# A minibinder and its interface with an antitoxin domain

The starting design is a 93-residue helical minibinder that lays its first two helices, and the loop between them, against its target, an antitoxin Xre/MbcA/ParS-like toxin-binding domain-containing protein from Alphaproteobacteria. All structures here are predicted, and all binding changes are computed from them rather than measured.

Target sequence: MMAERPAMEGRTPSSEMPPELAEQVIHEYLDQHYRETLDQPVQMLGGKTPRQAVKTQTGRQKVAEWLKYLENQTARQPDRAHPVAVYSLEWMWTELDVHDLRR

Starting design: SKDPVKYLAKILEVQAVQVALIEPENREHLAKVLKRFADVTEKLARVRGVSFDGVVRAIREMVRRAREDPRFTPDDAVRELRELVRELERELQ

Computed backbone of the complex, before any changes:
């Protein structure tokens, strides 16, 4: 991805948000939000950060439960066209080395 | 014609889920997350050429309360975000 975004040339102007622009804005927000969350205390993890929790086997199980919860809350929507519903949490499972627990 | 309002309402619902998971004592993180909500809402408004000023102002007031009011909690923020969602949904009819 680029240091700069294309100008609005080549996009249809409208009062409605084009789907790909909305997706980009929302996914960039979610990327930033979830990257920060990896280093913040989380209630479901007993106040540990995800990176702290995965240092024990019990914590790895709780992190898997947390990631499944997030997936359930964001991907359970039947509208698969909504940018939030299609945002993939796959990178988080890999980053925390708990993908073996995803099933 | 109401698609920007529908998109915002859904984002606010998901944002409420994120806020609900913040530890009550982690007030700086609560404020930071809420500030990002306001910033992305404002960015969406600019992209669509519409105004979400009332929503942005409501969220930014929650940022101030998270920093200044020790009784303001993530649960309070969740409640207010969901009220904004309900208000937006009424406008969609």
């Amino acid at each position: 991805m680029m240091a700069e975004r294309p100008a609005m040339e080549g996009r249809t102007p409208s009062s409605e948000m084009p789907p790909e622009l909305a997706e980009q804005v929302i996914h960039e927000y979610l990327d930033q939000h979830y990257r920060e969350t990896l280093d913040q205390p989380v209630q479901m993890l007993g106040g540990k950060t995800p990176r702290q929790a995965v240092k024990t086997q019990t914590g790895r199980q709780k992190v898997a439960e947390w990631l499944k919860y997030l997936e359930n809350q964001t991907a359970r929507q039947p509208d698969r066209a909504h940018p939030v519903a299609v945002y993939s949490l796959e990178w988080m499972w890999t980053e925390l080395d708990v993908h073996d627990l995803r099933r | 014609s109401k698609d920007p309002v529908k998109y915002l309402a859904k984002i606010l619902e998901v944002q409420a889920v994120q806020v609900a998971l913040i530890e009550p004592e982690n007030r700086e993180h609560l404020a930071k997350v809420l500030k990002r909500f306001a910033d992305v809402t404002e960015k969406l408004a600019r992209v669509r050429g519409v105004s979400f000023d009332g929503v942005v102002r409501a969220i930014r007031e929650m940022v101030r309360r998270a920093r200044e009011d020790p009784r303001f909690t993530p649960d309070d923020a969740v409640r207010e975000l969901r009220e904004l969602v309900r208000e937006l949904e009424r406008e969609l009819q």

Along binder helix 1, Y7, I11 and V14 meet a nonpolar patch formed by target A22, I26, P83 and V84. Binder Q18 hydrogen-bonds to target H33 and Y34, and binder L21 pairs its backbone with that of target Q43. The following loop passes target Q40 and Q43. Helix 2 then runs along a target helix, where binder K32 and R36 form salt bridges with target E36, and binder K43 with target E28.

Every edit is in the binder. Each mutant is compared with the reference, meaning the best design so far, which at first is the starting design.

## The face of helix 1

Q: What does A20D, near the end of helix 1, do to binding?

A: It is predicted to be neutral. Alanine only grazes target Q43, and aspartate makes no lasting contact, so the new charge apparently finds no partner. The reference keeps A20.

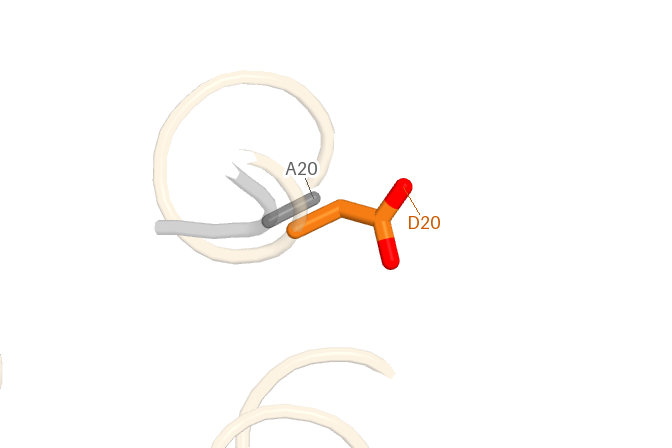
A20D is shown with the old side chain in gray and the new one in orange; target residues, blue in the close-ups, are too distant to appear here. These views use one predicted model apiece and draw its polar contacts as dashes; only those that persist from model to model count as bonds in the text.

Q: How does Q18D, also in helix 1, fare?

A: Computed binding goes up, and this mutant becomes the reference. Like glutamine, aspartate lies against target H33 and Y34 and hydrogen-bonds to them, while nearby binder Q15 gains contact with target Y29. Since position 18 keeps its partners, the benefit may come from a shorter, charged side chain that accepts hydrogen bonds well and has less flexibility to lose.

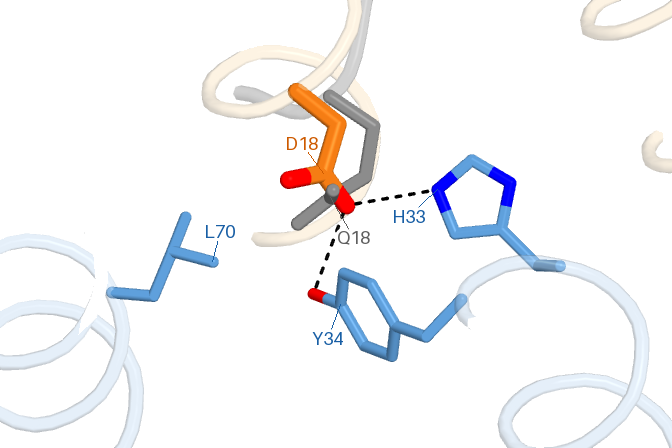
Q18D is shown with target H33, Y34 and L70.

Q: V17I enlarges the neighboring side chain by one carbon. What follows?

A: Predicted binding is essentially unchanged. Valine and isoleucine both rest on target Y69 and Q73, and the extra carbon reaches no new residue. V17 stays.

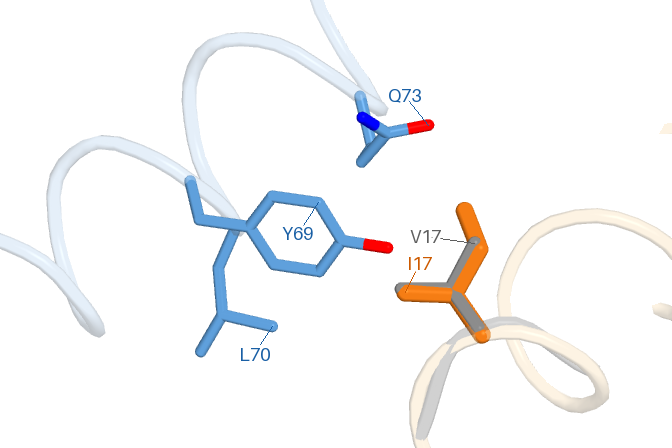
V17I is shown beside target Y69, L70 and Q73.

Q: What happens when K10G, in the middle of helix 1, is combined with L21Q at its end?

A: The pair is predicted to boost binding, and both edits enter the reference. Binder K10 leans on target H82, whereas glycine only skims that area. At binder position 21, glutamine keeps the backbone hydrogen bond to target Q43 and the contact with target M44, but trades target Y69 for V42. It also hydrogen-bonds to the backbone of target M44, which a leucine side chain cannot do. That bond is a plausible contributor, though neither edit is tested alone.

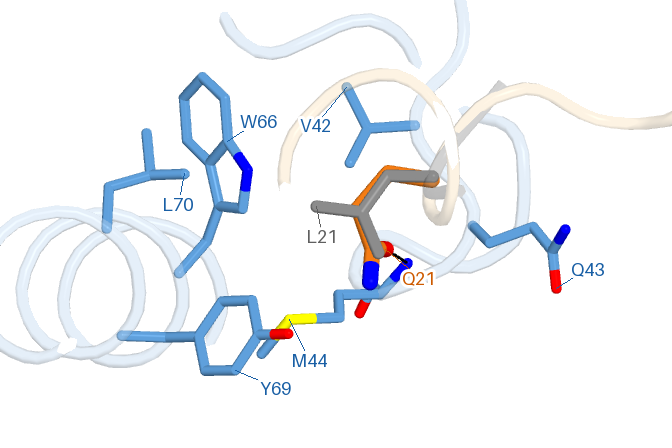
L21Q is shown among target V42, Q43, M44, W66, Y69 and L70.

Q: What is the effect of G10Q together with Q15T, both in helix 1?

A: The predicted effect is neutral. Binder Q10 gains a hydrogen bond to target H82, but the backbone hydrogen bonds linking binder K6 and Y7 to that histidine disappear. Threonine keeps the bond from position 15 to target Y29 and lets go of target H33, while binder D18 loses its bond to target Y34. Gains and losses may cancel, and neither edit is kept.

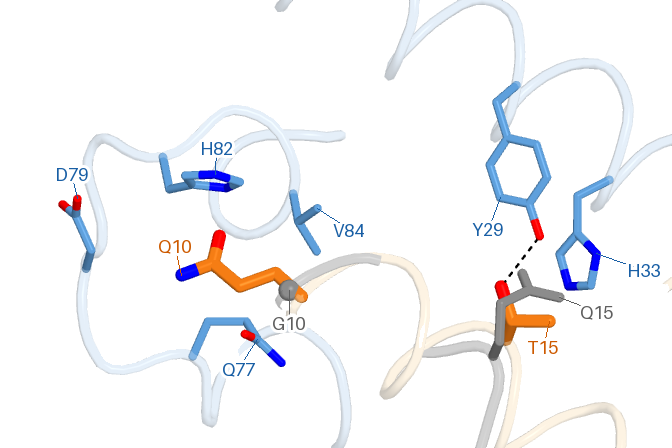
G10Q and Q15T are shown with target Y29, H33, Q77, D79, H82 and V84.

## The binder's N-terminal end

Q: Does K2S, in the loop before helix 1, change anything?

A: Computed binding holds level. Neither lysine nor serine has a steady target partner in this comparison, which probably explains why removing the charge matters little. K2 remains.

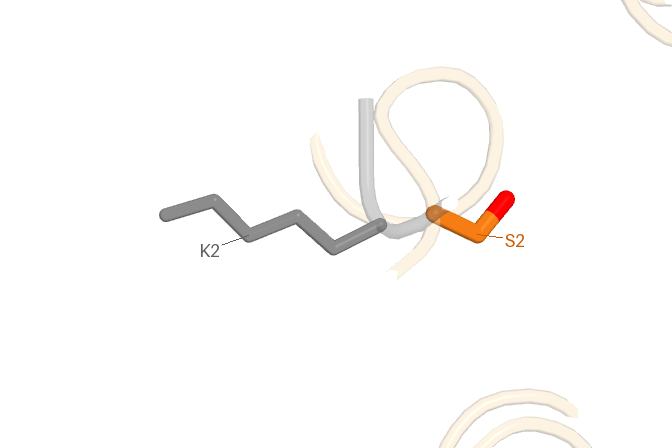
K2S is shown with no target residue near enough to draw.

Q: And K6T, early in helix 1?

A: This edit is predicted to be neutral. Lysine has a salt bridge to target D79 and a backbone hydrogen bond with target H82, while threonine merely brushes that histidine. Ion pairs often yield little when water competes for the charges, which may apply here. The reference retains K6.

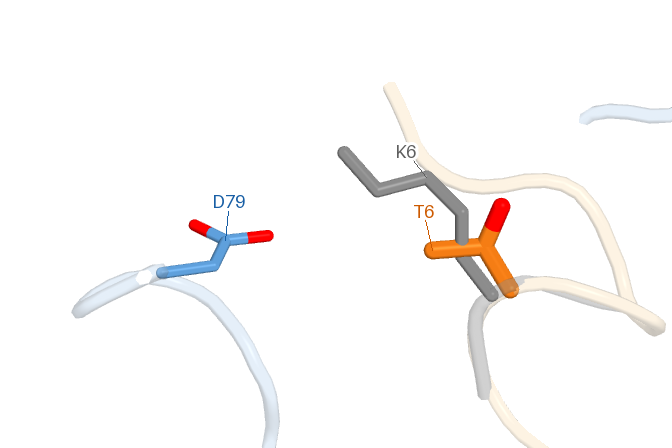
K6T is shown next to target D79.

## The connecting loop and helix 2

Q: E23H replaces an acid in the loop after helix 1. How does binding respond?

A: The model predicts about the same binding. Both side chains lie against target Q43, a contact that seems not to need a negative charge. Binder L44 and V47 pick up contact with target A22 without evident benefit, and E23 stays.

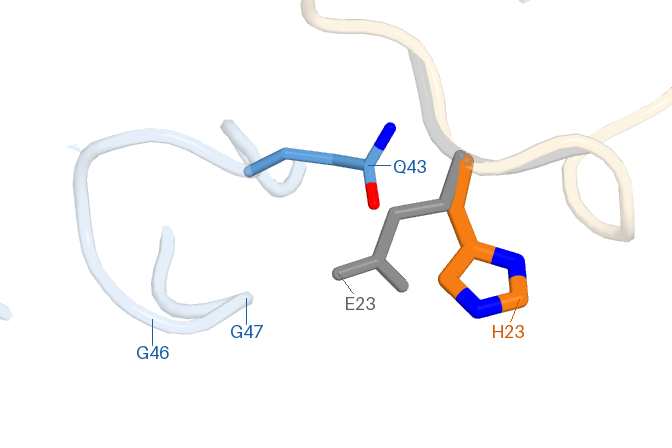
E23H is shown with target Q43, G46 and G47.

Q: What comes of H29N, near the start of helix 2?

A: The predicted effect is negligible. Asparagine meets target Q40 as histidine does, suggesting that the ring is dispensable. Contacts shift farther along the helix, with binder R36 reaching target H33 and binder V47 moving from target M17 to A22. The edit is not carried forward.

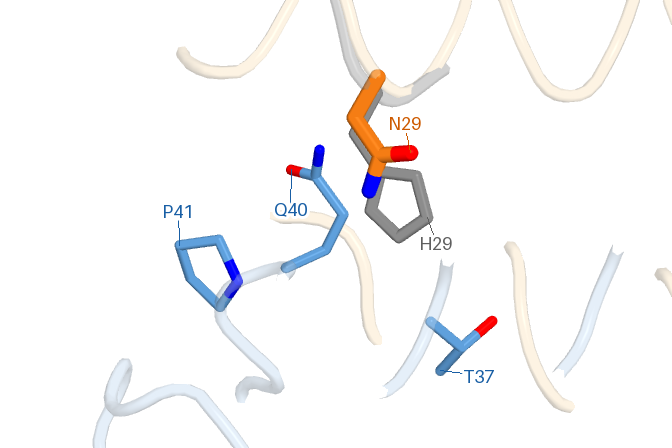
H29N is shown near target T37, Q40 and P41.

Q: F37L exchanges an aromatic side chain for an aliphatic one midway along helix 2. What is the result?

A: It is predicted to be beneficial, and L37 joins the reference. Direct contacts do not explain this, since both residues only graze target Y29. Elsewhere, binder V47 and R48 gain contact with target A22, and binder E23 hydrogen-bonds to the backbone of target G47. Binder I11 and R36 leave target Y29, and binder L44 leaves target V25. The smaller hydrophobic residue may let the helices settle differently on the target.

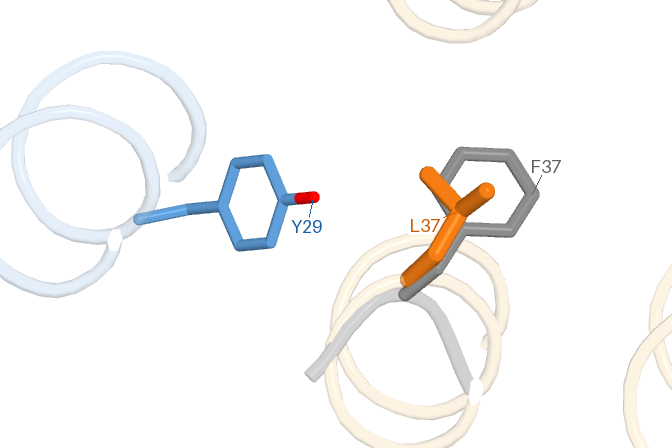
F37L is shown beside target Y29.

## The edges of the interface

Q: What does reversing a charge near the N-terminus with D3R do?

A: Computed binding hardly moves. Aspartate has no regular partner, and arginine only just reaches target P19, which offers no opposite charge. Binder Y7 and A20 gain contacts with target H82 and Q43, respectively, while binder V47 and R48 lose target A22. D3 is retained.

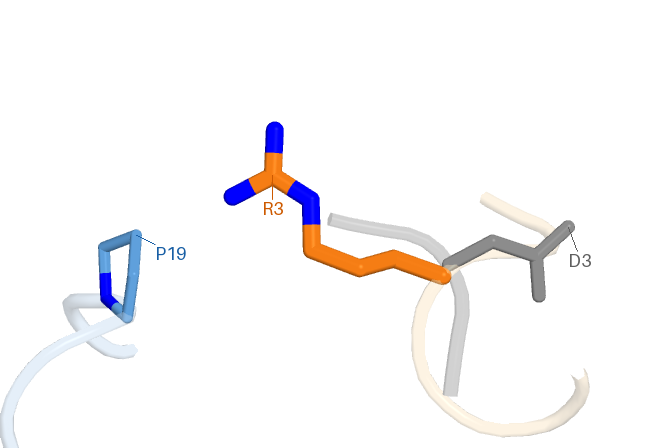
D3R is shown with target P19.

Q: What if D3R is accompanied by P74K in helix 4?

A: The combination is predicted to be neutral. Binder R3 again brushes target P19, and K74 hydrogen-bonds to target Q43, where proline has no stable contact. However, the binder loop loses its hydrogen bonds from I22 to target Q43 and from E23 to target G47. The new bond may simply substitute for existing ones, and neither edit is adopted.

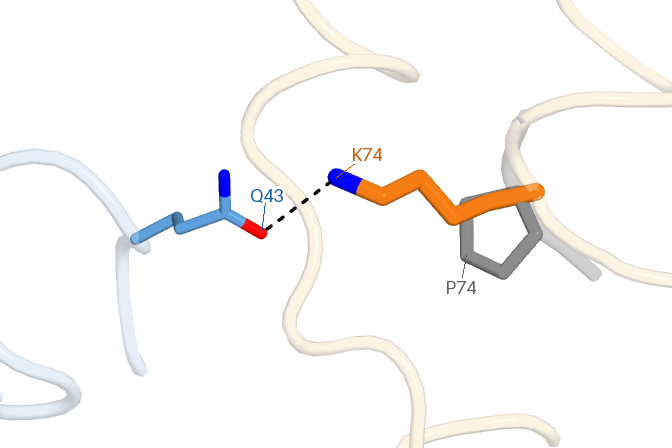
P74K is shown with target Q43.

Q: How does R48Q, at the far end of helix 2, compare with the reference?

A: Predicted binding is about equal. Either side chain sits against target A22, an uncharged residue with no obvious need for arginine. Added contacts, including binder L44 with target A22 and I26, bring no clear advantage, so R48 stays.

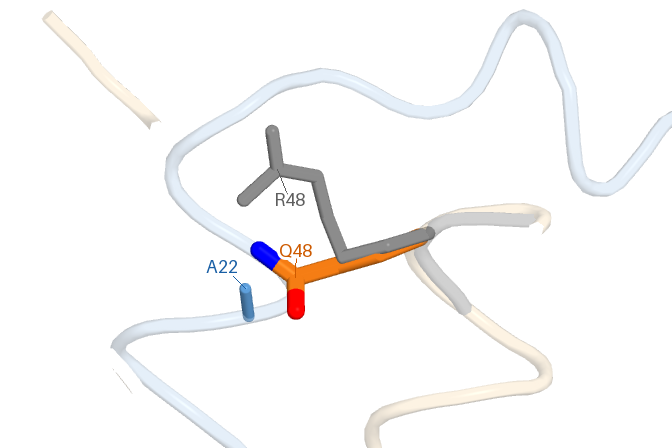
R48Q is shown beside target A22.

## Across helices 1 and 2

Q: What is the outcome of D18H in helix 1 plus K43R in helix 2?

A: The net predicted effect is neutral. Binder H18 touches target H33 and T37 but lacks aspartate's hydrogen bonds to target H33 and Y34. Binder R43 keeps lysine's contact with target V25 and adds a salt bridge to target E28, while binder Y7 gains a hydrogen bond to target E23. These gains could mask a loss at position 18, but the paired edits cannot be separated. The reference keeps D18 and K43.

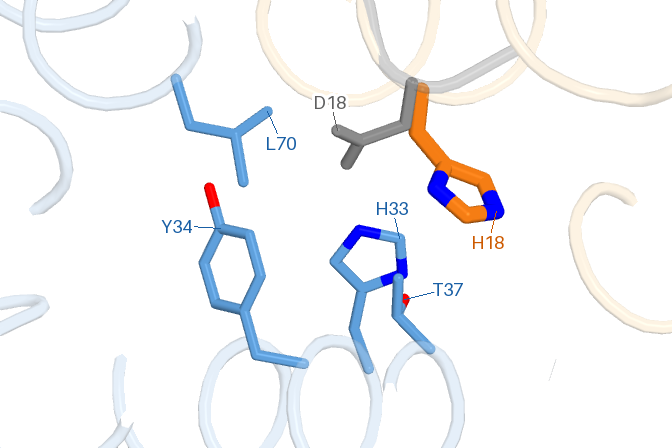
D18H is shown among target H33, Y34, T37 and L70.

Q: Does V47I, late in helix 2, alter binding?

A: Computed binding stays much the same. Valine contacts target L21 and A22, whereas isoleucine contacts target L21 and V25, and binder R48 loses target A22. This looks like an even exchange of nonpolar contacts, and V47 remains.

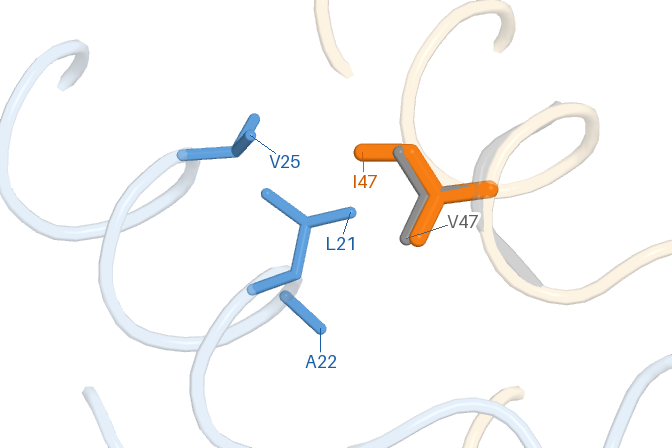
V47I is shown with target L21, A22 and V25.

Q: R36G removes a whole side chain from helix 2. What happens?

A: The edit is predicted to be neutral. Arginine lies along target Q32 and forms a salt bridge with target E36, while glycine makes only glancing contact with target Y29. Binder A20 gains a backbone hydrogen bond with target Q43. Either that compensates or, as suggested for K6T, the salt bridge is worth little. R36 stays.

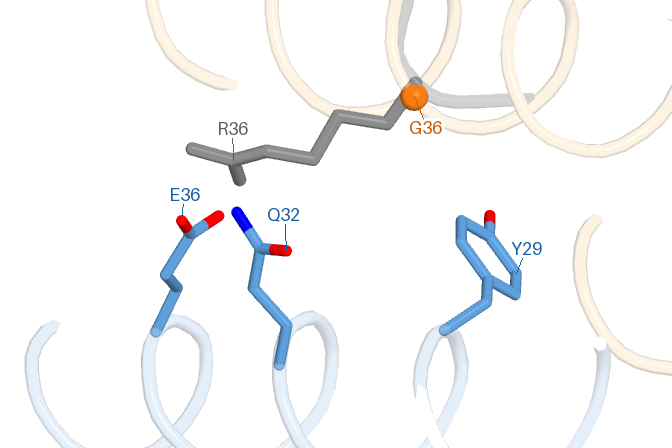
R36G is shown near target Y29, Q32 and E36.

Q: What about L37K at the next position?

A: It is predicted to diminish binding, so L37 is kept. Like leucine, lysine scarcely reaches target Y29. Binder V14 gains target T74 and binder R48 loses target A22, which hardly explains the result. Since leucine outranks both phenylalanine and lysine with so little target contact, this position may support the binder's own packing, where a bulky ring or a charge would fit less well.

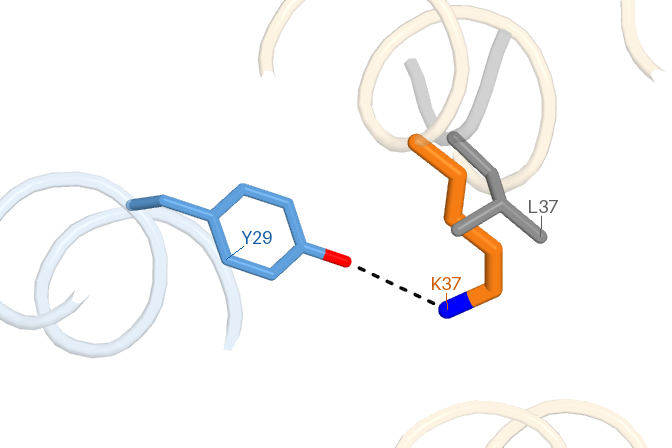
L37K is shown next to target Y29.

Q: How do Q15M in helix 1 and H29T in helix 2 fare together?

A: Predicted binding shows no clear change. Methionine still covers target Y29 and H33 but gives up glutamine's hydrogen bonds to them. Threonine preserves the contact with target Q40 and adds a hydrogen bond there. The edits may offset each other or may each matter little, and neither is kept.

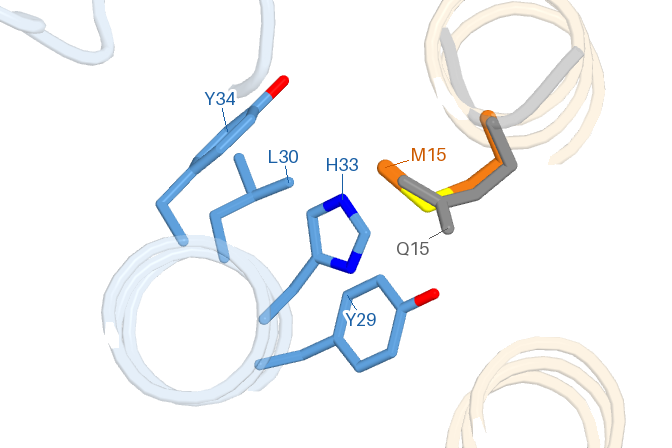
Q15M is shown with target Y29, L30, H33 and Y34.

Q: Q21Y places an aromatic ring at the end of helix 1. What is its effect?

A: Computed binding goes down, and Q21 stays. Tyrosine keeps the backbone pairing with target Q43, rests on target M44 and Y69, and hydrogen-bonds to the latter. It loses glutamine's contact with target V42 and its bond to the backbone of target M44. Leucine at this position also contacts target Y69 and lacks that bond, suggesting that engaging the target loop matters more than reaching its tyrosine.

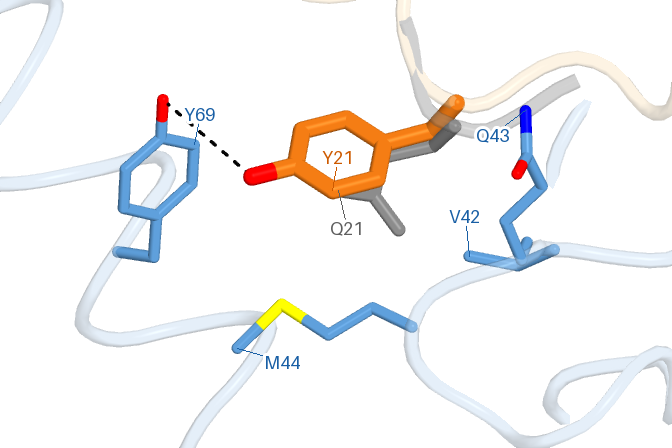
Q21Y is shown among target V42, Q43, M44 and Y69.

## The interface as a whole

The best design of the series carries K10G, Q18D, L21Q and F37L. Its predicted binding is far better than that of the starting design, and its interface is modelled with confidence.

Final design: SKDPVKYLAGILEVQAVDVAQIEPENREHLAKVLKRLADVTEKLARVRGVSFDGVVRAIREMVRRAREDPRFTPDDAVRELRELVRELERELQ

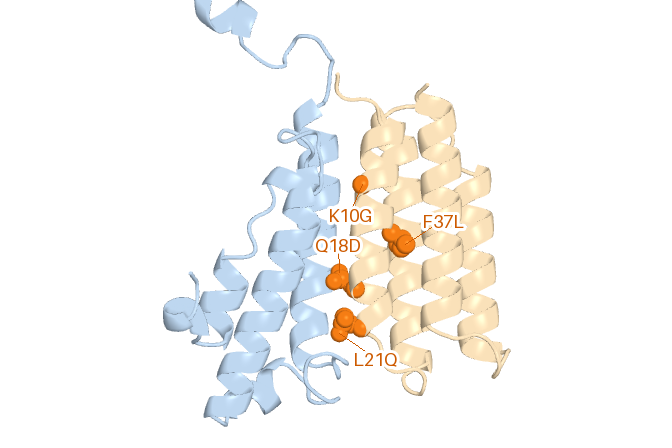
The final complex is shown with the target in pale blue, the binder in pale orange and the side chains that differ from the start as orange spheres.

The predictions favor a binder with well-placed polar groups late in helix 1. At position 18, they favor aspartate, a short hydrogen-bond acceptor facing target H33 and Y34. At position 21, they favor glutamine, whose amide can reach the backbone of target M44, although its advantage over leucine is seen only alongside K10G. In helix 2, position 37 does best with leucine, a medium-sized hydrophobic residue that probably acts indirectly.

Around these positions, the modelled interface rests on nonpolar contacts from binder Y7, I11 and V14 to the patch around target I26 and V84, and from binder V40 and V47 to the target helix spanning L21 to Y29. Of these binder residues only V47 is varied, so the preferences of the others remain untested.

The predictions argue against lysine or phenylalanine at binder position 37 and tyrosine at position 21. They give little reason to enlarge binder V17 or V47 or to adjust peripheral charges, and an added hydrogen bond or salt bridge does not reliably improve computed binding when contacts elsewhere are lost.